Side-chain substitutions in a minibinder against a mannose-6-phosphate isomerase type II C-terminal domain

The target was a protein from Alphaproteobacteria containing a mannose-6-phosphate isomerase type II C-terminal domain. The site lay mainly on its β-strands, where nonpolar side chains were bordered by polar and charged ones. The binder, 79 residues long, addressed it with two helices. All structures and binding outcomes described here were estimated by computation, and none was measured.

Target sequence: MNIAFAENAFVPDLKQGGKWQTFAWGICKPLTQQDRFKVHHLVLRPGKSLDRESHFHRAEHWIVVSGSARATICGQTHEIFENQSIDIPVGQVHCLENHGKVDLHLIEIQSGTYLGEDDAQQHEDGVAA

Starting binder sequence: LEELFKRFLELFLRRLSSPGAKSPKRREALKKAAALFFKAYIRLEEANGDDDGDSSSFSSIDEDWLQRVLDEALEILAQ

This is the structural model for those sequences.
């Protein structure tokens, strides 16, 4: 599930961002959106994970601000700690998990030529988990 | 404070997407500056938006510290 797609009841072209929105896995706040990038502040609760996705027209950059993240990218798992980051190239299947005991605060940056919400391909097969 | 945060985001994202950010070391420096900035912003947001009674010392120096963090991050972005 693309967070922007599922929660995009808010206006994407505002530079100010929106309000916190609540999900089963945590909360998400859009911080800004411009022609070539969107930024969200994600808080992923302990033991929760996001859906496995890929995108045809955008890359993503994940910056861990607090807590720790397990990022699985094309079947390869990376543990990312506070102040670390990882890039997710266009087209690569990825998912985010919080296997820690505290909230994961992560900044998700989407960049690319097309940032529409329909540029999310869900991957439900646990093949590369 | 939110206006400064949004200006930092715009500068950071432009630098990250620019041709000058081809070097892996430069990209990591930009992302480290962003991590420092977002960490400061989130601490301020938690202290201001939802005071659970454990905000004893943060509020008195948060803006000075935040300004120093933002200045450092902007210096990295200016490189």
């Amino acid at each position: 599930m693309n967070i922007a797609f599922a929660e995009n009841a808010f206006v994407p072209d505002l530079k100010q961002g929106g309000k916190w929105q609540t999900f089963a896995w945590g909360i998400c706040k859009p911080l800004t959106q411009q022609d070539r990038f969107k930024v969200h502040h994600l808080v992923l609760r302990p033991g929760k994970s996001l859906d496995r996705e890929s995108h045809f027209h955008r890359a993503e950059h994940w910056i861990v601000v607090s807590g720790s993240a397990r990022a699985t990218i094309c079947g390869q798992t990376h543990e990312i700690f506070e102040n670390q980051s990882i890039d997710i190239p266009v087209g690569q299947v990825h998912c985010l998990e919080n296997h820690g005991k505290v909230d994961l605060h992560l900044i998700e940056i989407q960049s690319g030529t097309y940032l529409g919400e329909d540029d999310a391909q869900q991957h439900e097969d646990g093949v590369a988990a | 404070l939110e206006e400064l945060f949004k200006r930092f985001l715009e500068l950071f994202l432009r630098r990250l997407s620019s041709p000058g950010a081809k070097s892996p070391k430069r990209r990591e420096a930009l992302k480290k500056a962003a991590a420092l900035f977002f960490k400061a912003y989130i601490r301020l947001e938690e202290a201001n938006g939802d005071d659970d009674g454990d905000s004893s010392s943060f509020s008195s120096i948060d803006e000075d510290w935040l300004q120093r963090v933002l200045d450092e991050a902007l210096e990295i972005l200016a490189q």

At the start, the binder's first helix lay across target L31, T32, F37, V39, H61 and I109. Its second covered target I63, V65 and I107, with salt bridges to target K29, E82 and D87. At each step a script made several substitutions in the incumbent, the best design so far, and the two were compared.

1. The first step combined F5N, A35P and E46S. Binder F5 had rested on target L31 and binder A35 on target N83, while E46 had no lasting contact. By the model, the variant was about as likely to bind, and the starting design was retained. In a shifted pose, N5 lost its hold on the target, whereas P35 reached target I63 as well as N83. Losses and gains may have offset each other.

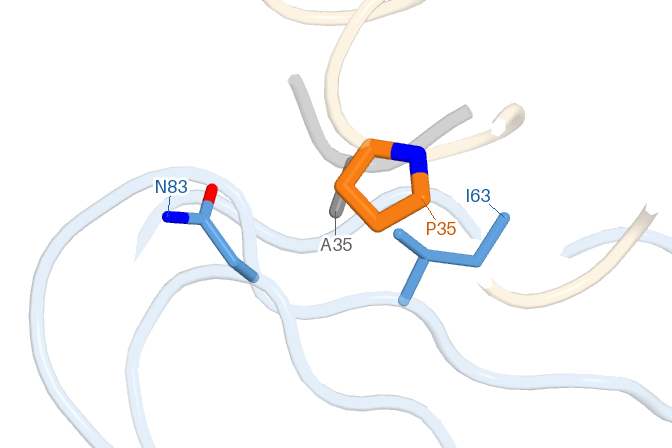
Binder A35P beside target I63 and N83, with the old side chain gray, the new one orange and target residues blue. Throughout, dashed lines are the polar contacts of just the one model drawn; the text follows the consensus of the predictions, so the two can differ.

2. F5L and I42V reduced two nonpolar side chains, the first lying against target L31 and the second against target H41 and V65. D52N altered a loop residue without steady contacts. The set was predicted to boost binding and became the incumbent. Binder L5 now touched target T32 as well as L31, V42 kept the old partners, and E45 settled against target K29. Smaller side chains perhaps let the helices seat better, since the pose moved, but no substitution was isolated.

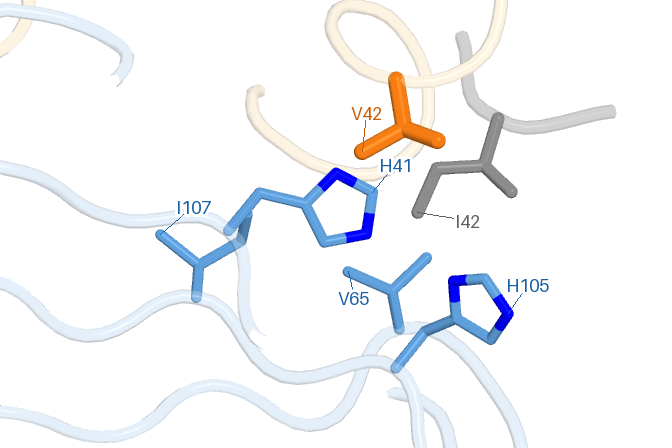
Binder I42V among target H41, V65, H105 and I107.

3. E2L, K6I and S17R all fell in the first helix. Binder E2 had hydrogen-bonded to target T32, K6 had touched target Q34, and S17 had no stable partner. Predicted binding was essentially unchanged, so the incumbent stood. Binder L2 traded the hydrogen bond for contact with target K15 and Q16, apparently an even exchange, and I6 stayed against target Q34.

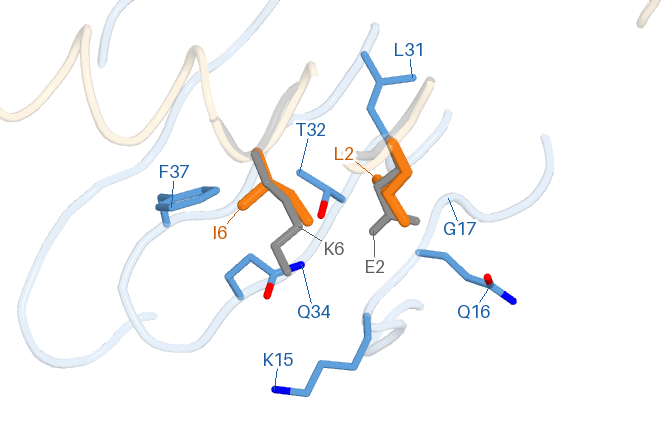
Binder E2L and K6I near target K15, Q16, T32 and Q34.

4. K6I, at the contact with target Q34, was next combined with F38Y and L70F. Binder F38 had sat among target V39, I63, I107 and I109, while L70, in the third helix, made no regular contact. This variant was far less likely to bind, by the model, and was discarded. It could not be placed reliably on the target, so no contacts explained the loss. A hydroxyl in that nonpolar patch may have been costly in this background, or the bulkier F70 may have disturbed the binder's fold.

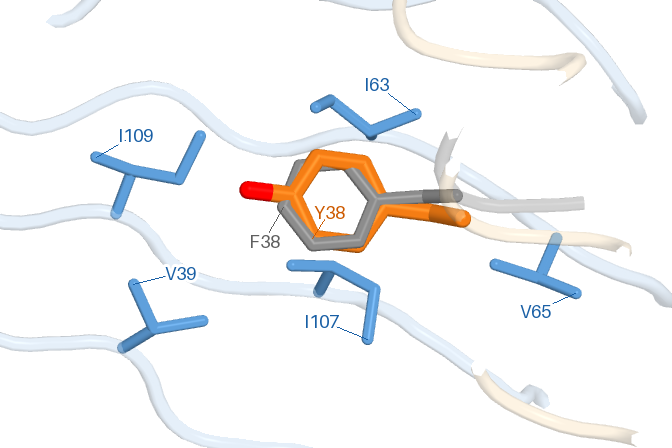
Binder F38Y with target V39, I63, I107 and I109.

5. L1T, E2Q and Q67M followed. Of the original residues, only binder E2 had engaged the target, through its hydrogen bond to T32. The substitutions were predicted neither to stabilize nor to destabilize the complex, and were dropped. Binder Q2 touched target Q16 and hydrogen-bonded to the backbone of target L31, suggesting that this edge offered interchangeable partners.

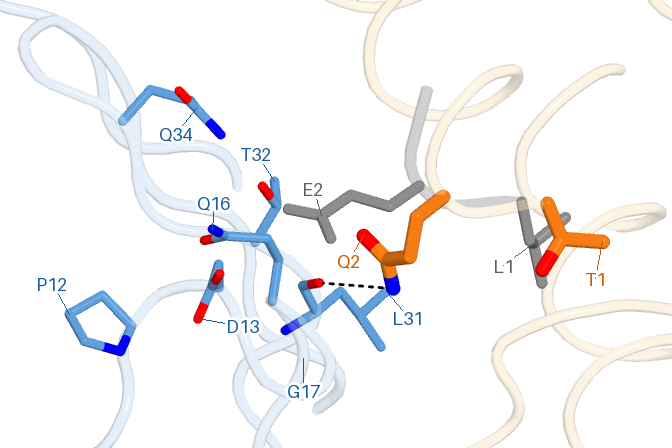
Binder E2Q and L1T near target Q16, L31 and T32.

6. This step joined K6I to A35V and D50E. Binder K6 had touched target Q34 and binder A35 target N83, whereas loop residue D50 had no consistent partner. The variant was predicted to bind more tightly, and all three were carried forward. Binder I6 kept its contact, V35 extended to target I63, and K39 came against target N83. Because K6I had brought no gain in step 3, the added nonpolar surface of V35 was a plausible, though unproven, contributor.

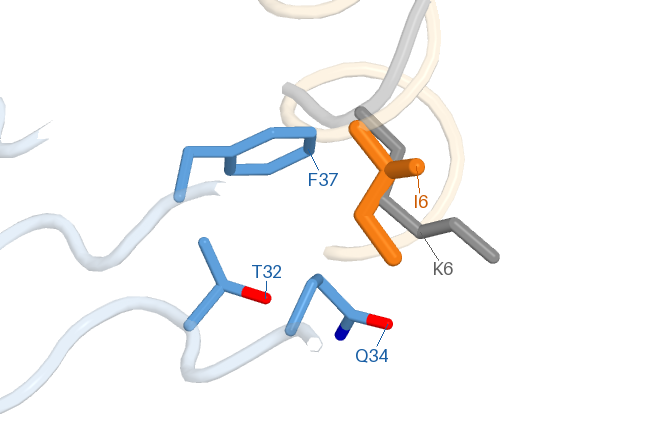
Binder K6I beside target T32, Q34 and F37.

7. E10A shortened a side chain that had leaned on target F37, and V35T put a hydroxyl on one touching target I63 and N83. The pair was predicted to diminish binding and was rejected. Binder A10 no longer reached the target, T35 kept both neighbors, and in the altered pose E2 stopped resting against target T32. Either the lost cover over target F37 or a polar group beside target I63 could have been responsible.

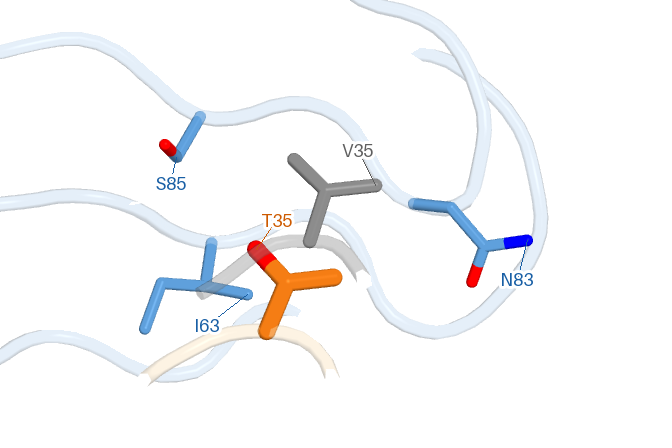
Binder V35T with target I63, N83 and S85.

8. L9T, F12Y and V35A were made together. Binder L9 had contacted target F37, V39 and I109, F12 had only grazed target I109, and V35 had met target I63 and N83. The combination was predicted to stabilize the complex and replaced the incumbent. Binder T9 kept the leucine's partners, Y12 lay firmly against target I109, and A35 withdrew from target I63. As the pose shifted, binder I6 gained target T32 and binder L13 gained target H61 and I109, although L16, F38 and K39 lost some contact. The first helix may have seated more favorably, and valine at position 35 was evidently dispensable here.

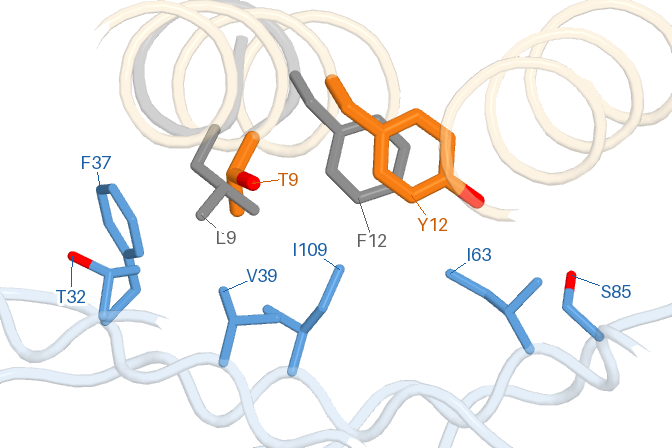
Binder L9T and F12Y near target F37, V39 and I109.

9. E2L was paired with K31R. Binder E2 had touched and hydrogen-bonded to target T32, and binder K31 had formed a salt bridge with target D87. The variant was predicted to bind about as tightly, leaving the incumbent in place. Binder L2 turned to target K15 and Q16, and R31 lay against target S85 without the bridge. Neither polar interaction seemed essential, perhaps because water competes for such partners at an interface's edge.

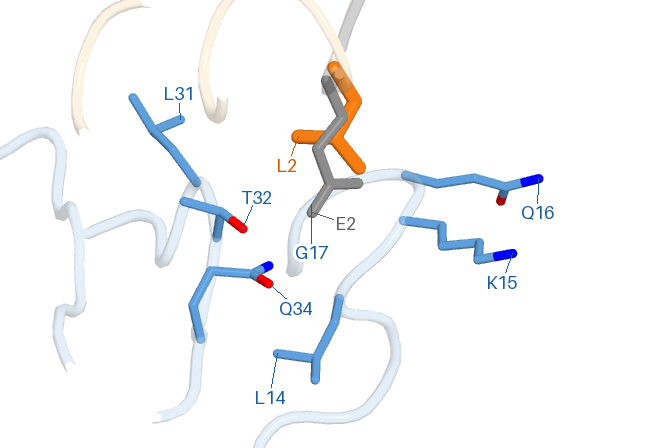
Binder E2L near target K15, Q16 and T32.

10. E2L, at the hydrogen bond to target T32, was then accompanied by S55E and F58L, third-helix positions without steady contacts. The model found binding no more or less likely, and nothing was adopted. Binder L2 again met target K15 and Q16, while the other two stayed out of the interface, which probably explained their lack of effect.

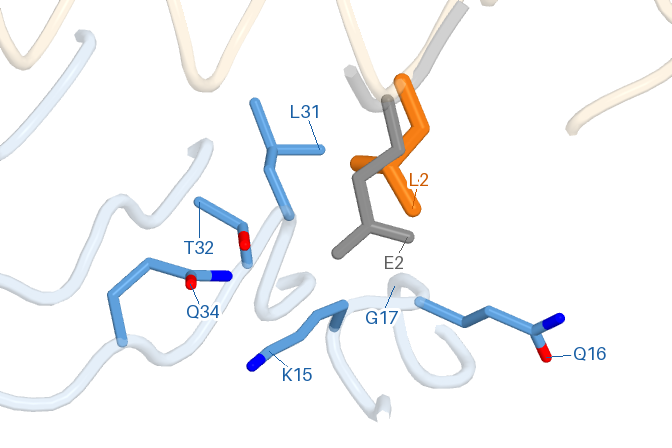
Binder E2L with target K15, Q16, L31 and T32.

11. S56T and S60P, at two more third-helix positions lacking target partners, were tried with E2L at the target T32 contact. Predicted stability of the complex held level, and the incumbent remained. Binder L2 made the same exchange as before. Even proline, which usually disrupts helices, appeared tolerable at this point outside the interface.

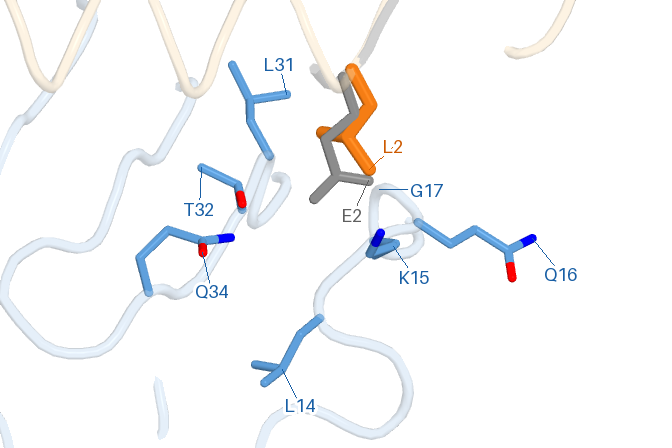
Binder E2L alongside target L14, K15, Q16 and T32.

12. K31N, A35L and K39E changed the second helix. Binder K31 had paired with target D87, and A35 had touched target N83. Binder K39 had lain on target V65, with a salt bridge to target E82 and a hydrogen bond to target N83. No appreciable change in binding was predicted, and the set was not kept. Binder N31 hydrogen-bonded to target S85, L35 stayed on target N83, and E39 retained only target V65. Tolerance of this charge reversal suggested that the salt bridges contributed little, or that other contacts compensated.

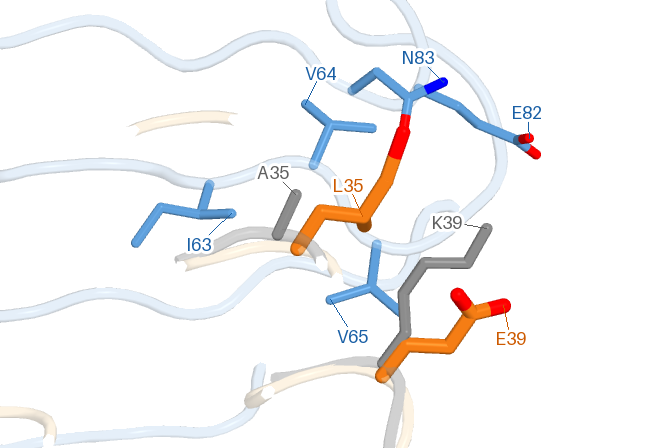
Binder K39E and A35L near target V65, E82 and N83.

13. E2V, E45D and E46A removed or shortened glutamates. Binder E2 had engaged target T32, E45 had formed a salt bridge with target K29 and a hydrogen bond with target H41, and E46 had brushed target H105. The variant was about equally likely to bind, by the model, and was set aside. The pose moved, binder V2 scarcely reached target T32, and A46 made no lasting contact. Binder D45 kept only the salt bridge, which may have sufficed there.

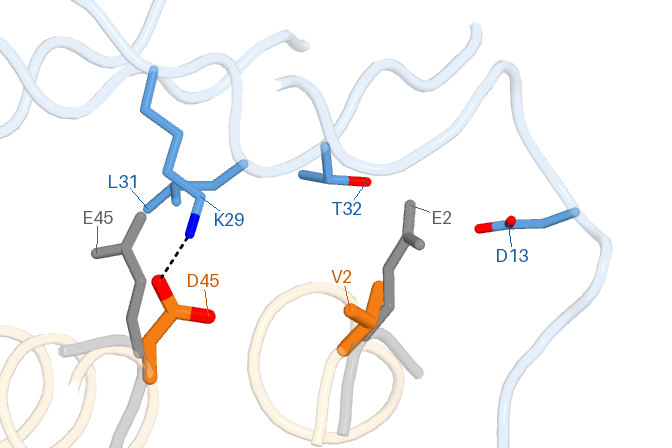
Binder E45D and E2V near target K29, L31 and T32, with the old binder laid onto the new pose.

14. K31R, at the salt bridge to target D87, was combined with R14A and D71R, at positions without persistent contacts. These were predicted to leave binding much as it was, so the incumbent continued. Binder R31 only skimmed target N83 and S85, again implying that the bridge was expendable.

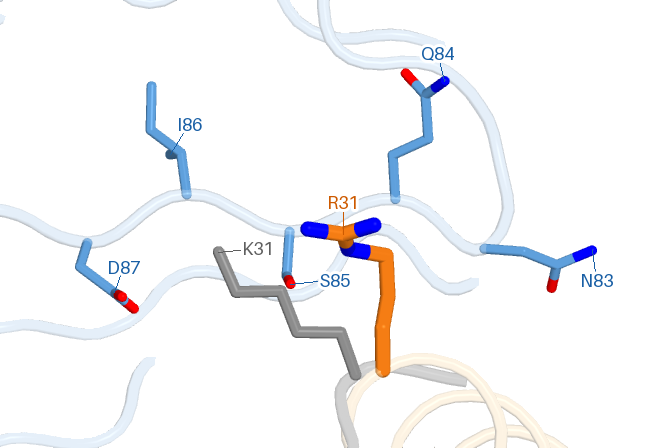
Binder K31R near target N83, S85 and D87.

15. I6K, A35E and F38Y came next. Binder I6 had touched target T32 and Q34, A35 target N83, and F38 target I63, I107 and I109. The complex was predicted to be about as stable, and the substitutions were not retained. Binder K6 and Y38 kept their predecessors' partners in a shifted pose, while E35 spread over target I63, N83, Q84 and S85 and hydrogen-bonded to the last. Tyrosine could therefore fit at position 38, so the loss in step 4 probably depended on its surroundings or on L70F.

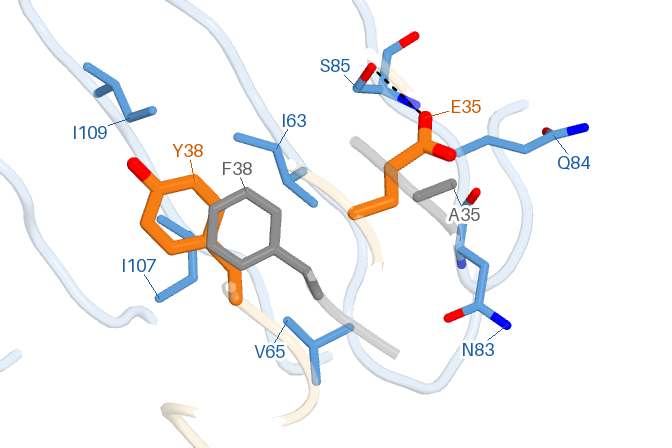
Binder F38Y and A35E with target I63, N83, S85, I107 and I109.

16. K31R was coupled with E46L. Binder K31 had bridged to target D87, and E46 had made only glancing contact with target H105. The pair was predicted to boost binding and was adopted. Binder R31 hydrogen-bonded to the backbone of target N83 and lay along target Q84, while L46 covered target H41. Nearby, binder E45 also pressed against target H41, and V42 reached target I107. Since K31R had brought no gain in steps 9 and 14, leucine's nonpolar contact was the likelier cause, although the arginine's new position may have helped.

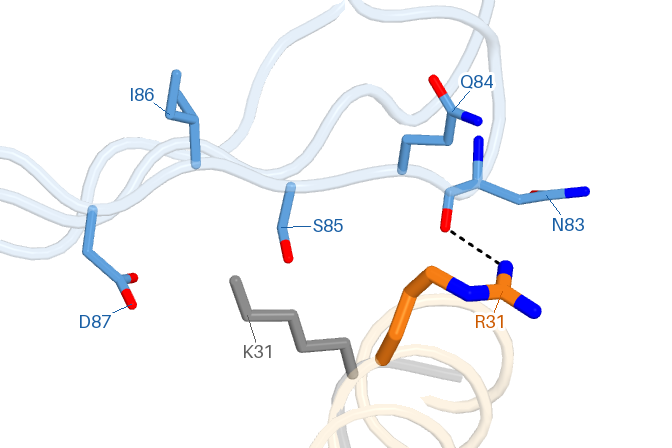
Binder K31R beside target N83, Q84, S85 and D87.

The design from step 16 was the best overall. It carried F5L, K6I, L9T, F12Y, K31R, I42V, E46L, D50E and D52N, had a confidently modelled interface, and was predicted to bind far more tightly than the starting design.

Final binder sequence: LEELLIRFTELYLRRLSSPGAKSPKRREALRKAAALFFKAYVRLELANGEDNGDSSSFSSIDEDWLQRVLDEALEILAQ

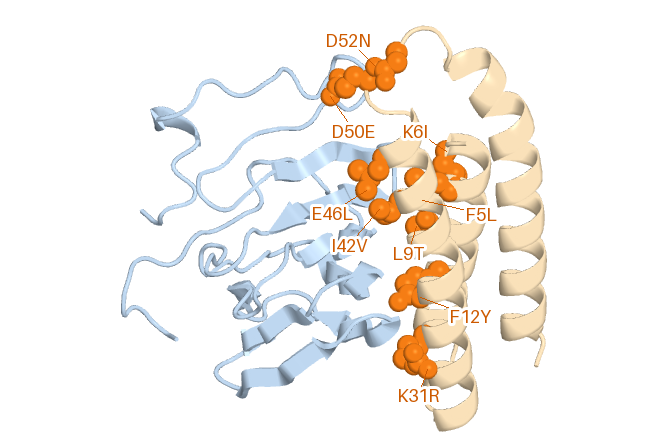
The final complex, with the target pale blue, the binder pale orange and side chains differing from the start as orange spheres.

Taken together, the predictions favored close, largely nonpolar coverage of the target's strands, although grouped substitutions left individual contributions uncertain. On the binder's first helix, this meant aliphatic residues at 5 and 6 over target L31, T32 and Q34, and compact T9, aromatic Y12 and L13 around target F37, V39 and I109, with L16 against target H61. On the second, it meant phenylalanine at 38 over target I63, I107 and I109, valine at 42 and leucine at 46 around target H41, and an acid at 45 facing target K29. Binder positions 2, 31, 35 and 39 accepted varied chemistry, and changes confined to the rim or third helix offered little. The combinations to avoid were E10A with V35T, which uncovered target F37 and placed a hydroxyl beside target I63, and especially F38Y with L70F and K6I.